# A nanobody against the archaeal UPF0235 protein DWC01_06630

The surface that the nanobody covered on DWC01_06630 consisted of a C-terminal helix, the end of another helix and nearby loops. All structures and outcomes here were computed: a prediction, not an assay, decided each verdict.

Target sequence: MDLGRCLTSTLDGAVVLDVEVQPGSTRQGVTGYNKWRSRLCVAVRVEAKQGQANQALVHVLAAQFGIKVAQIEVSTGHRSKQKSLRITASTHTELLERMRVLVEAVQ

Starting binder: QLQLVESGGGLVQAGGSLRLSCTASGSPSIMGWFRQGPGKEREFVAVISKSGKAIYYVDSVKGRFTISRDNAKNTLYLQMNSLKSEDTAVYYCAAIDMYAIDALYYWGKGTRVTVSS

Predicted complex (target, then binder):
Amino acid sequence: MDLGRCLTSTLDGAVVLDVEVQPGSTRQGVTGYNKWRSRLCVAVRVEAKQGQANQALVHVLAAQFGIKVAQIEVSTGHRSKQKSLRITASTHTELLERMRVLVEAVQ
Amino acid sequence: QLQLVESGGGLVQAGGSLRLSCTASGSPSIMGWFRQGPGKEREFVAVISKSGKAIYYVDSVKGRFTISRDNAKNTLYLQMNSLKSEDTAVYYCAAIDMYAIDALYYWGKGTRVTVSS
Repeated sequence: MDLGRCLTSTLDGAVVLDVEVQPGSTRQGVTGYNKWRSRLCVAVRVEAKQGQANQALVHVLAAQFGIKVAQIEVSTGHRSKQKSLRITASTHTELLERMRVLVEAVQ
Repeated sequence: QLQLVESGGGLVQAGGSLRLSCTASGSPSIMGWFRQGPGKEREFVAVISKSGKAIYYVDSVKGRFTISRDNAKNTLYLQMNSLKSEDTAVYYCAAIDMYAIDALYYWGKGTRVTVSS
């Protein structure tokens, strides 16, 4: 399983994380990794309505990565279950390794 | 609410060693250490999964620090060797229960580590 496929470093020093979001869940947080789509799987409790899922996604990932909400934002896929997030002030390696721990914890 | 209590902080000379402990009131999925140096933001140090098979360290501590946990005692450890002045910080125990409703980090109150030259 190559979790690094969902992380892309940008030229301006940010990292883009590709996710697949399940709204309306009984859980919040990282639930696994989709190796076929190369996306981190994340569940949120809120239903998919105008920005509610995006806000919940940002907050739960900030909490689980141990970073500030200001460091993470939805960059693409605002109206899709397949989204990308732009993360600042963390390195590719830091995010990859924290993600490995989160994915292992749910397997 | 998950409770985390750190211990083992103190004053140590550069090159020395110190062992931190953190006792949890439950059995969280992920435990780890963060630290906050004087005038700095809190930063990640190390994290370990419940199985102990997934471990990550920030590059600045690799080879010097060893994280471990004893699930029977609900206790997290950080063995810090070859300490440097830049390791001076308040060290916070942190934990996530991935199956809890809010799945957020819980934080201890911190234990101070001072490395003198």

Residues are numbered sequentially along each chain, not by an antibody scheme. The target's C-terminal helix displayed hydrophobic V101, L102, A105 and V106 beside charged E94, E97, R98 and E104. Each round mutated the best binder so far, the incumbent, and mutations were carried forward only when the variant replaced it.

## The face of the C-terminal helix

Round 1 made Y56F, removing the hydroxyl from a ring that lay against target E94 and E97. The complex was predicted to form about as readily, and the incumbent stayed. Phenylalanine kept both contacts and also touched target R98, suggesting that the hydroxyl contributed little.

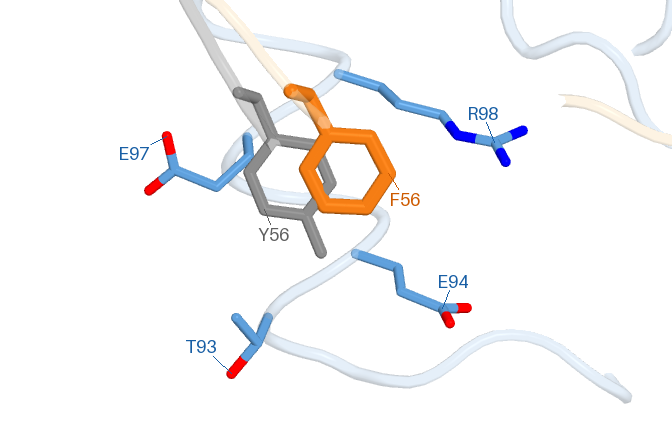
Y56F beside target E94, E97 and R98, with the old side chain gray, the new one orange and target residues blue. The close-ups each come from a single predicted structure, whose polar contacts are dashed; a bond that most other predictions lack is treated as absent in the text.

Round 2 made S49T, at a serine hydrogen-bonded to target E104. The mutation seemed favorable to predicted binding, and the variant became the incumbent. Threonine kept the bond and added packing against target V101 and E104, while binder Y99 reached target V106. The extra methyl probably filled a small gap without displacing the hydroxyl.

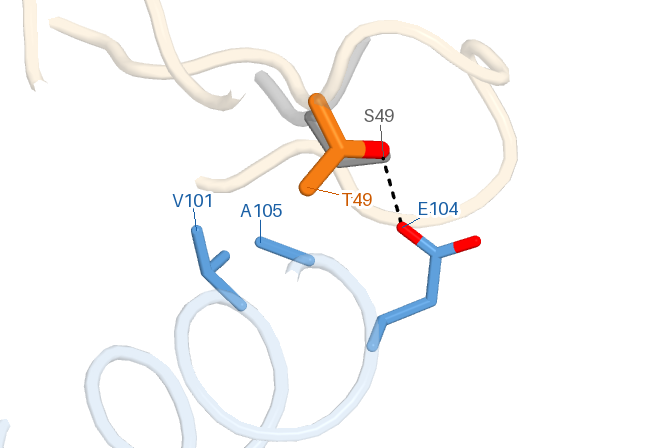
S49T beside target V101, E104 and A105.

Round 3 combined T49N and S51R, replacing both hydroxyls that bonded to target E104. The pair was expected to lower affinity sharply. No reliable binding arrangement emerged. Arginine can pair with glutamate, but the site may have been too cramped for these larger side chains.

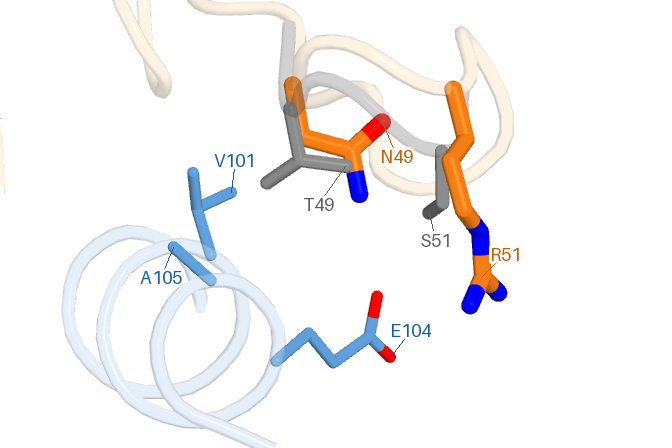
T49N and S51R beside target V101, E104 and A105.

Round 4 paired V47Y with T49D. Both old residues touched target V101, and the threonine also bonded to target E104. The modelled grip was far looser than the incumbent's, and the binder's placement was uncertain. Tyrosine may have crowded the helix, or aspartate may have repelled target E104.

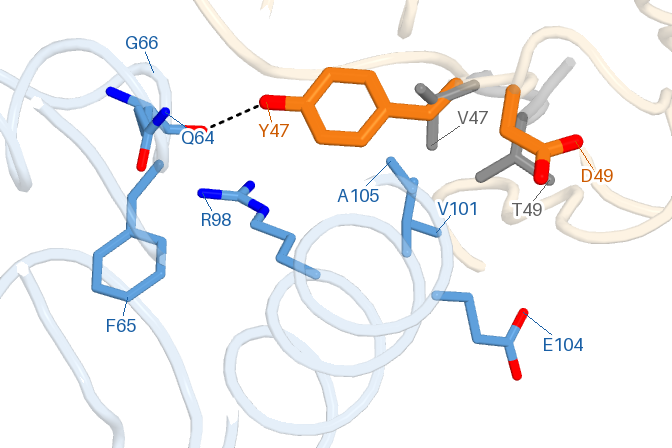
V47Y and T49D near target Q64, R98, V101 and E104.

Round 5 joined T49N to A54H, at residues that both rested on target V101 and E104. The variant was predicted to bind far less strongly, and its contacts could not be established. Crowding was again plausible, but asparagine was never tried alone and could not take sole blame.

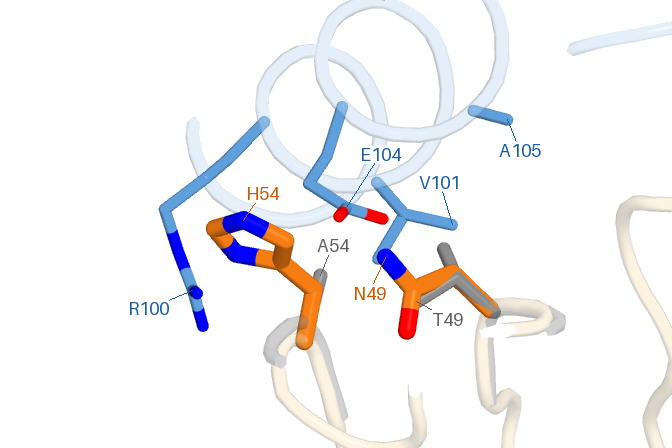
T49N and A54H laid onto the earlier design's pose, beside target R100, V101, E104 and A105.

## Along the helix and its flanks

Round 6 made T49A and M98Q. The threonine bonded to target E104, and the methionine nestled among target V30, Q64, L102 and V106. The complex was predicted to form less readily. Alanine only grazed target V101 and E104. Glutamine still touched target V106 and made hydrogen bonds with target R27, Q64 and the L102 backbone. These apparently did not repay the lost hydroxyl or hydrophobic packing, perhaps because burying an amide costs it its bonds to water.

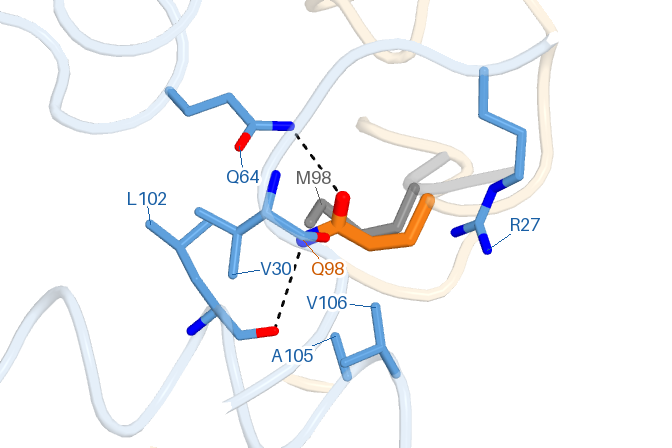
M98Q among target R27, V30, Q64, L102 and V106.

Round 7 combined S29T, at a serine that brushed target A105, with Y56E, at a ring then lying on target E94, E97 and R98. The pair seemed favorable to predicted binding and entered the incumbent. Binder T29 remained marginal, whereas E56 formed a salt bridge with target R98 despite the like charge of target E97 nearby. Binder K62 also paired with target E97, although binder Y99 lost its packing on target V106 and binder A103 its backbone bond to target Q64. The charge pairs offered a likely explanation, but neither mutation was isolated.

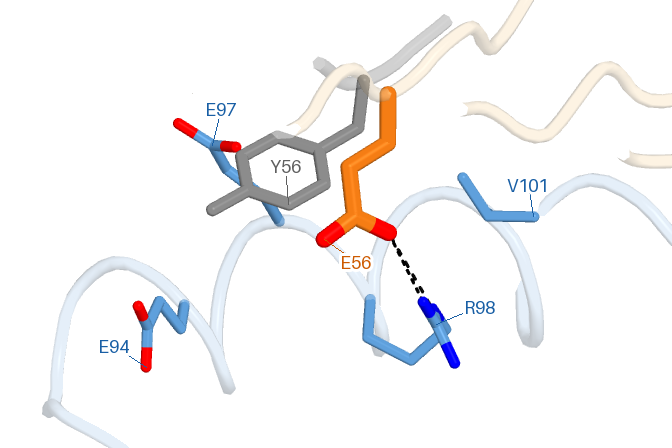
Y56E beside target E94, E97, R98 and V101.

Round 8 made S51H and A54T, where serine bonded to target E104 and alanine touched target V101 and E104. The mutations were expected to lower affinity greatly. No dependable complex was obtained, consistent with there being little spare room against this stretch of helix.

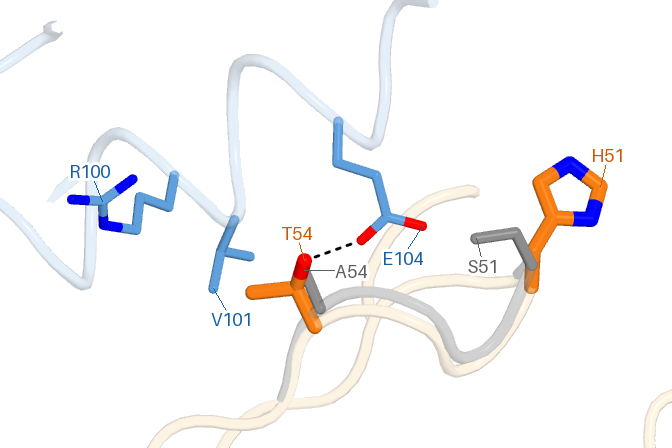
A54T and S51H beside target R100, V101 and E104.

## The helix ends and neighboring loops

Round 9 made Y99V in the binder's CDR3 loop, where tyrosine leaned on target R27 and bonded to the backbone of target V106. The modelled grip was looser than the incumbent's. Valine scarcely reached target R27, and its short, branched shape may have suited this loop poorly.

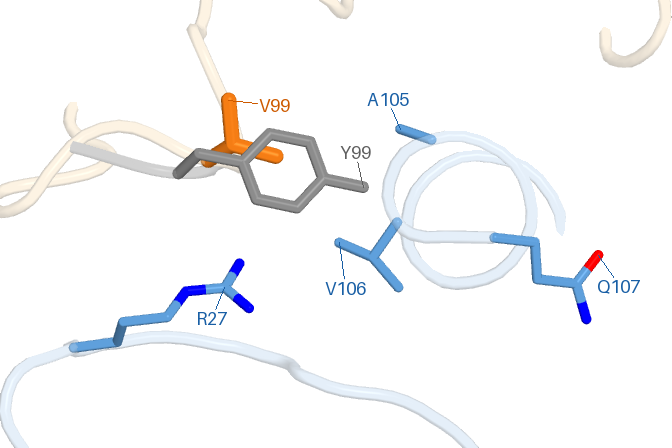
Y99V beside target R27, A105, V106 and Q107.

Round 10 paired A103S with Y105L. The alanine skimmed target Q28 and Q64, while the tyrosine lay against target A63 and bonded to target R98. The variant was predicted to bind less strongly. Serine held no lasting contact, and leucine hardly met target A63. Binder M98, Y99 and I101 also lost contacts with target L102, V106 and R45, respectively, suggesting a wider disturbance of the loop.

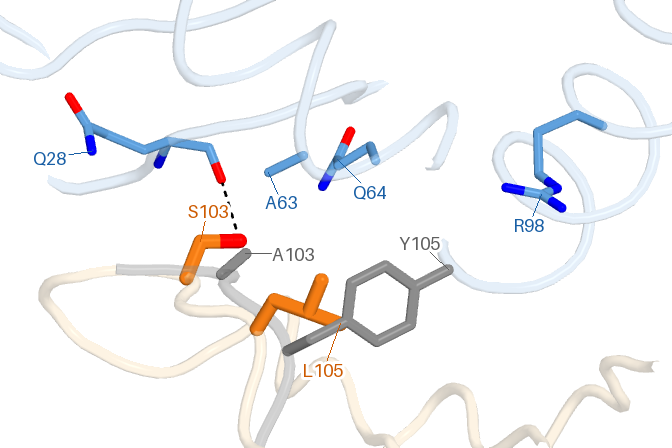
Y105L and A103S near target Q28, A63, Q64 and R98.

Round 11 made A103V alone, at the alanine lightly touching target Q28 and Q64. The complex was predicted to form less readily. Valine touched the same residues just as lightly, so the contacts did not explain the loss.

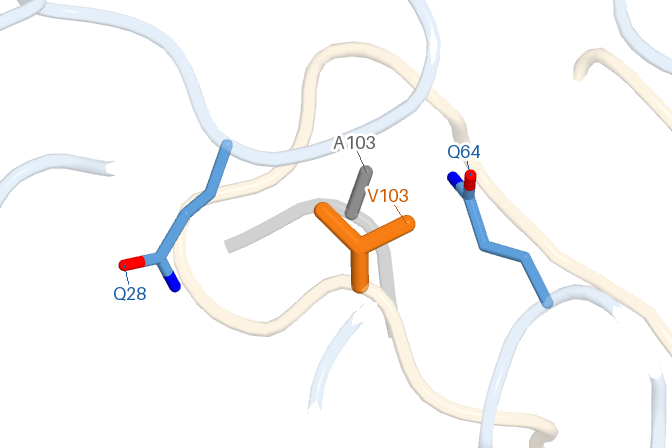
A103V beside target Q28 and Q64.

Round 12 combined Y99V and A103Q, replacing the tyrosine against target R27 and V106 and the alanine near target Q28 and Q64. The pair seemed unfavorable to predicted binding. Neither new residue engaged the target consistently, and binder I30 lost contact with target L102. Since Y99V had already done harm alone, glutamine's share was unclear.

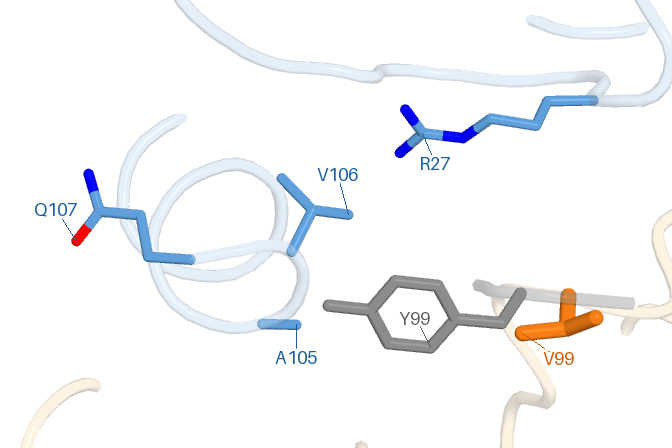
Y99V near target R27, A105, V106 and Q107.

## Across the helices and loops

Round 13 made T49F and A103T. Binder T49 fitted against target V101, E104 and A105 and bonded to E104, while binder A103 grazed target Q28 and Q64. The mutations were expected to lower affinity steeply, and the binder could not be placed reliably. A bulky ring with no hydroxyl plausibly disrupted the fit against the helix, though A103T may have contributed.

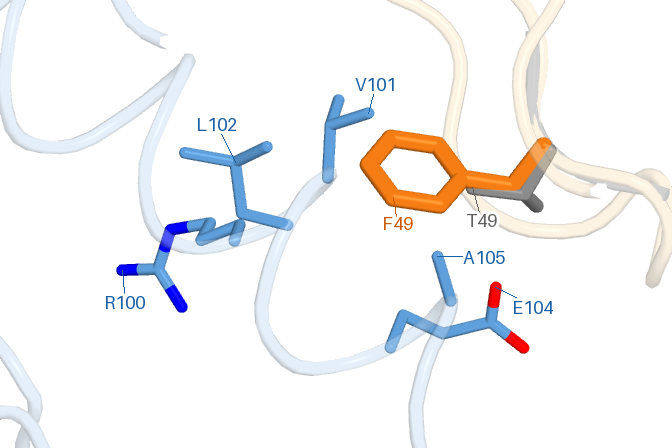
T49F laid onto the earlier design's pose, beside target V101, E104 and A105.

Round 14 paired E56K, reversing the charge that bridged to target R98, with I101T, at an isoleucine resting on target R45. The modelled grip was far looser than the incumbent's. Lysine formed a salt bridge with target E97, but binder K62 lost its own. Binder T101 made a backbone-to-backbone bond with target Q28, and binder Y99 regained packing on target V106. The rearranged charge pairs, the lost contact with target R45, or both probably outweighed those gains.

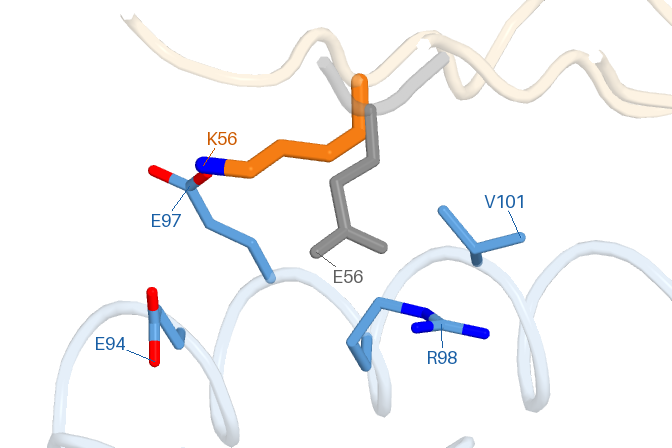
E56K beside target E94, E97, R98 and V101.

Round 15 made Y99R, at the tyrosine that touched target R27 and bonded to the backbone of target V106. The variant was predicted to bind about as strongly, so the incumbent stayed. Arginine held no stable target contact, which suggested that lost contacts alone had not explained valine's penalty. A long side chain without branching near the backbone may have mattered more.

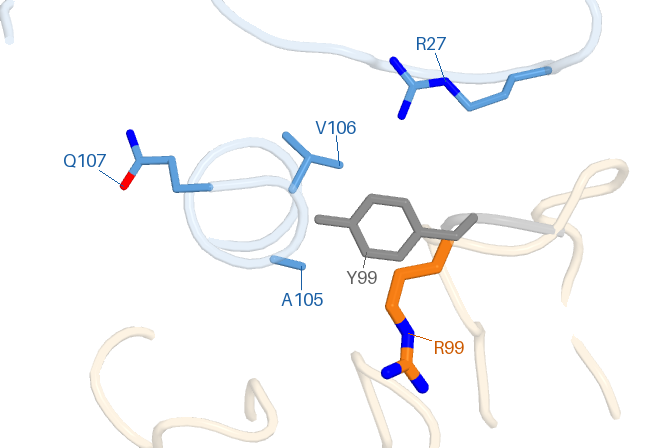
Y99R beside target R27, A105, V106 and Q107.

Round 16 combined I101Y and Y105W. The isoleucine rested on target R45, and the tyrosine touched target A63 and bonded to target R98. The complex was predicted to form far more readily, and the variant became the incumbent. Binder Y101 kept the packing on target R45 and added a backbone hydrogen bond to it. Binder W105 bonded to the backbone of target A63, and binder A103 recovered its backbone bond to target Q64. The larger aromatics may have seated the loop better, though their contributions could not be separated.

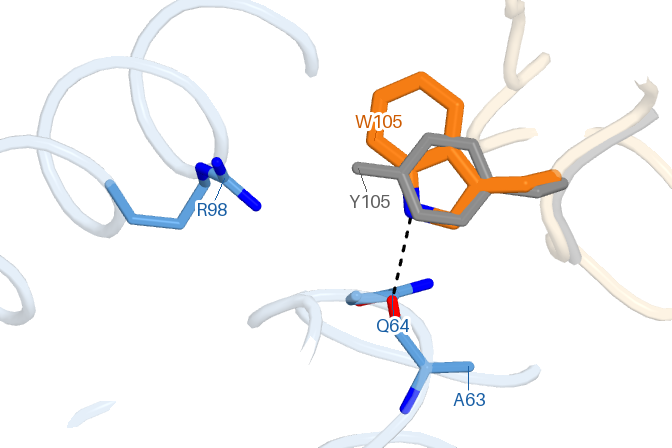
Y105W beside target A63, Q64 and R98.

Round 17 made E56V and W105V, replacing the glutamate paired with target R98 and the tryptophan bonded to target A63. The pair seemed strongly unfavorable to predicted binding. Binder V56 touched target E97 and binder V105 touched target A63, but both polar interactions vanished. Binder Y99 also left target R27, and binder A103 lost its bond to target Q64. Small nonpolar contacts apparently could not make up the difference.

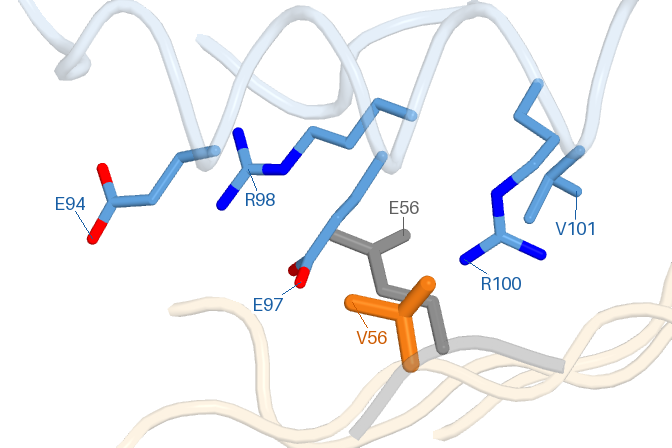
E56V beside target E94, E97, R98, R100 and V101.

## The whole interface

The best design came from round 16. It carried S29T, S49T, Y56E, I101Y and Y105W, and was predicted to bind far better than the start, in a confidently modelled complex.

Final binder: QLQLVESGGGLVQAGGSLRLSCTASGSPTIMGWFRQGPGKEREFVAVITKSGKAIEYVDSVKGRFTISRDNAKNTLYLQMNSLKSEDTAVYYCAAIDMYAYDALWYWGKGTRVTVSS

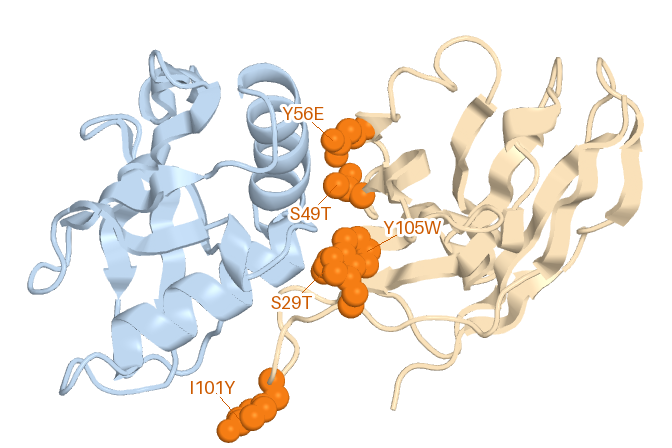
The final complex, with the target pale blue, the binder pale orange and side chains that differ from the start as orange spheres.

Against target V101 and E104, the predictions favored compact binder residues: threonine at 49 and serine at 51 to supply hydroxyls, with valine at 47 and alanine at 54 for close packing. Binder I30, never mutated, and M98 covered the adjoining hydrophobic surface. At binder position 56, the favored designs offered glutamate to target R98.

In the binder's CDR3, the predictions favored tyrosine at 101 together with tryptophan at 105, facing target R45 and A63, and alanine at 103. Position 99 accepted tyrosine or arginine.

They disfavored valine at binder positions 99 and 103. On the less direct evidence of paired mutations, they also argued against added bulk at 47, 51 or 54, losing the hydroxyl at 49, lysine or valine at 56, glutamine at 98, threonine at 101 and aliphatic side chains at 105.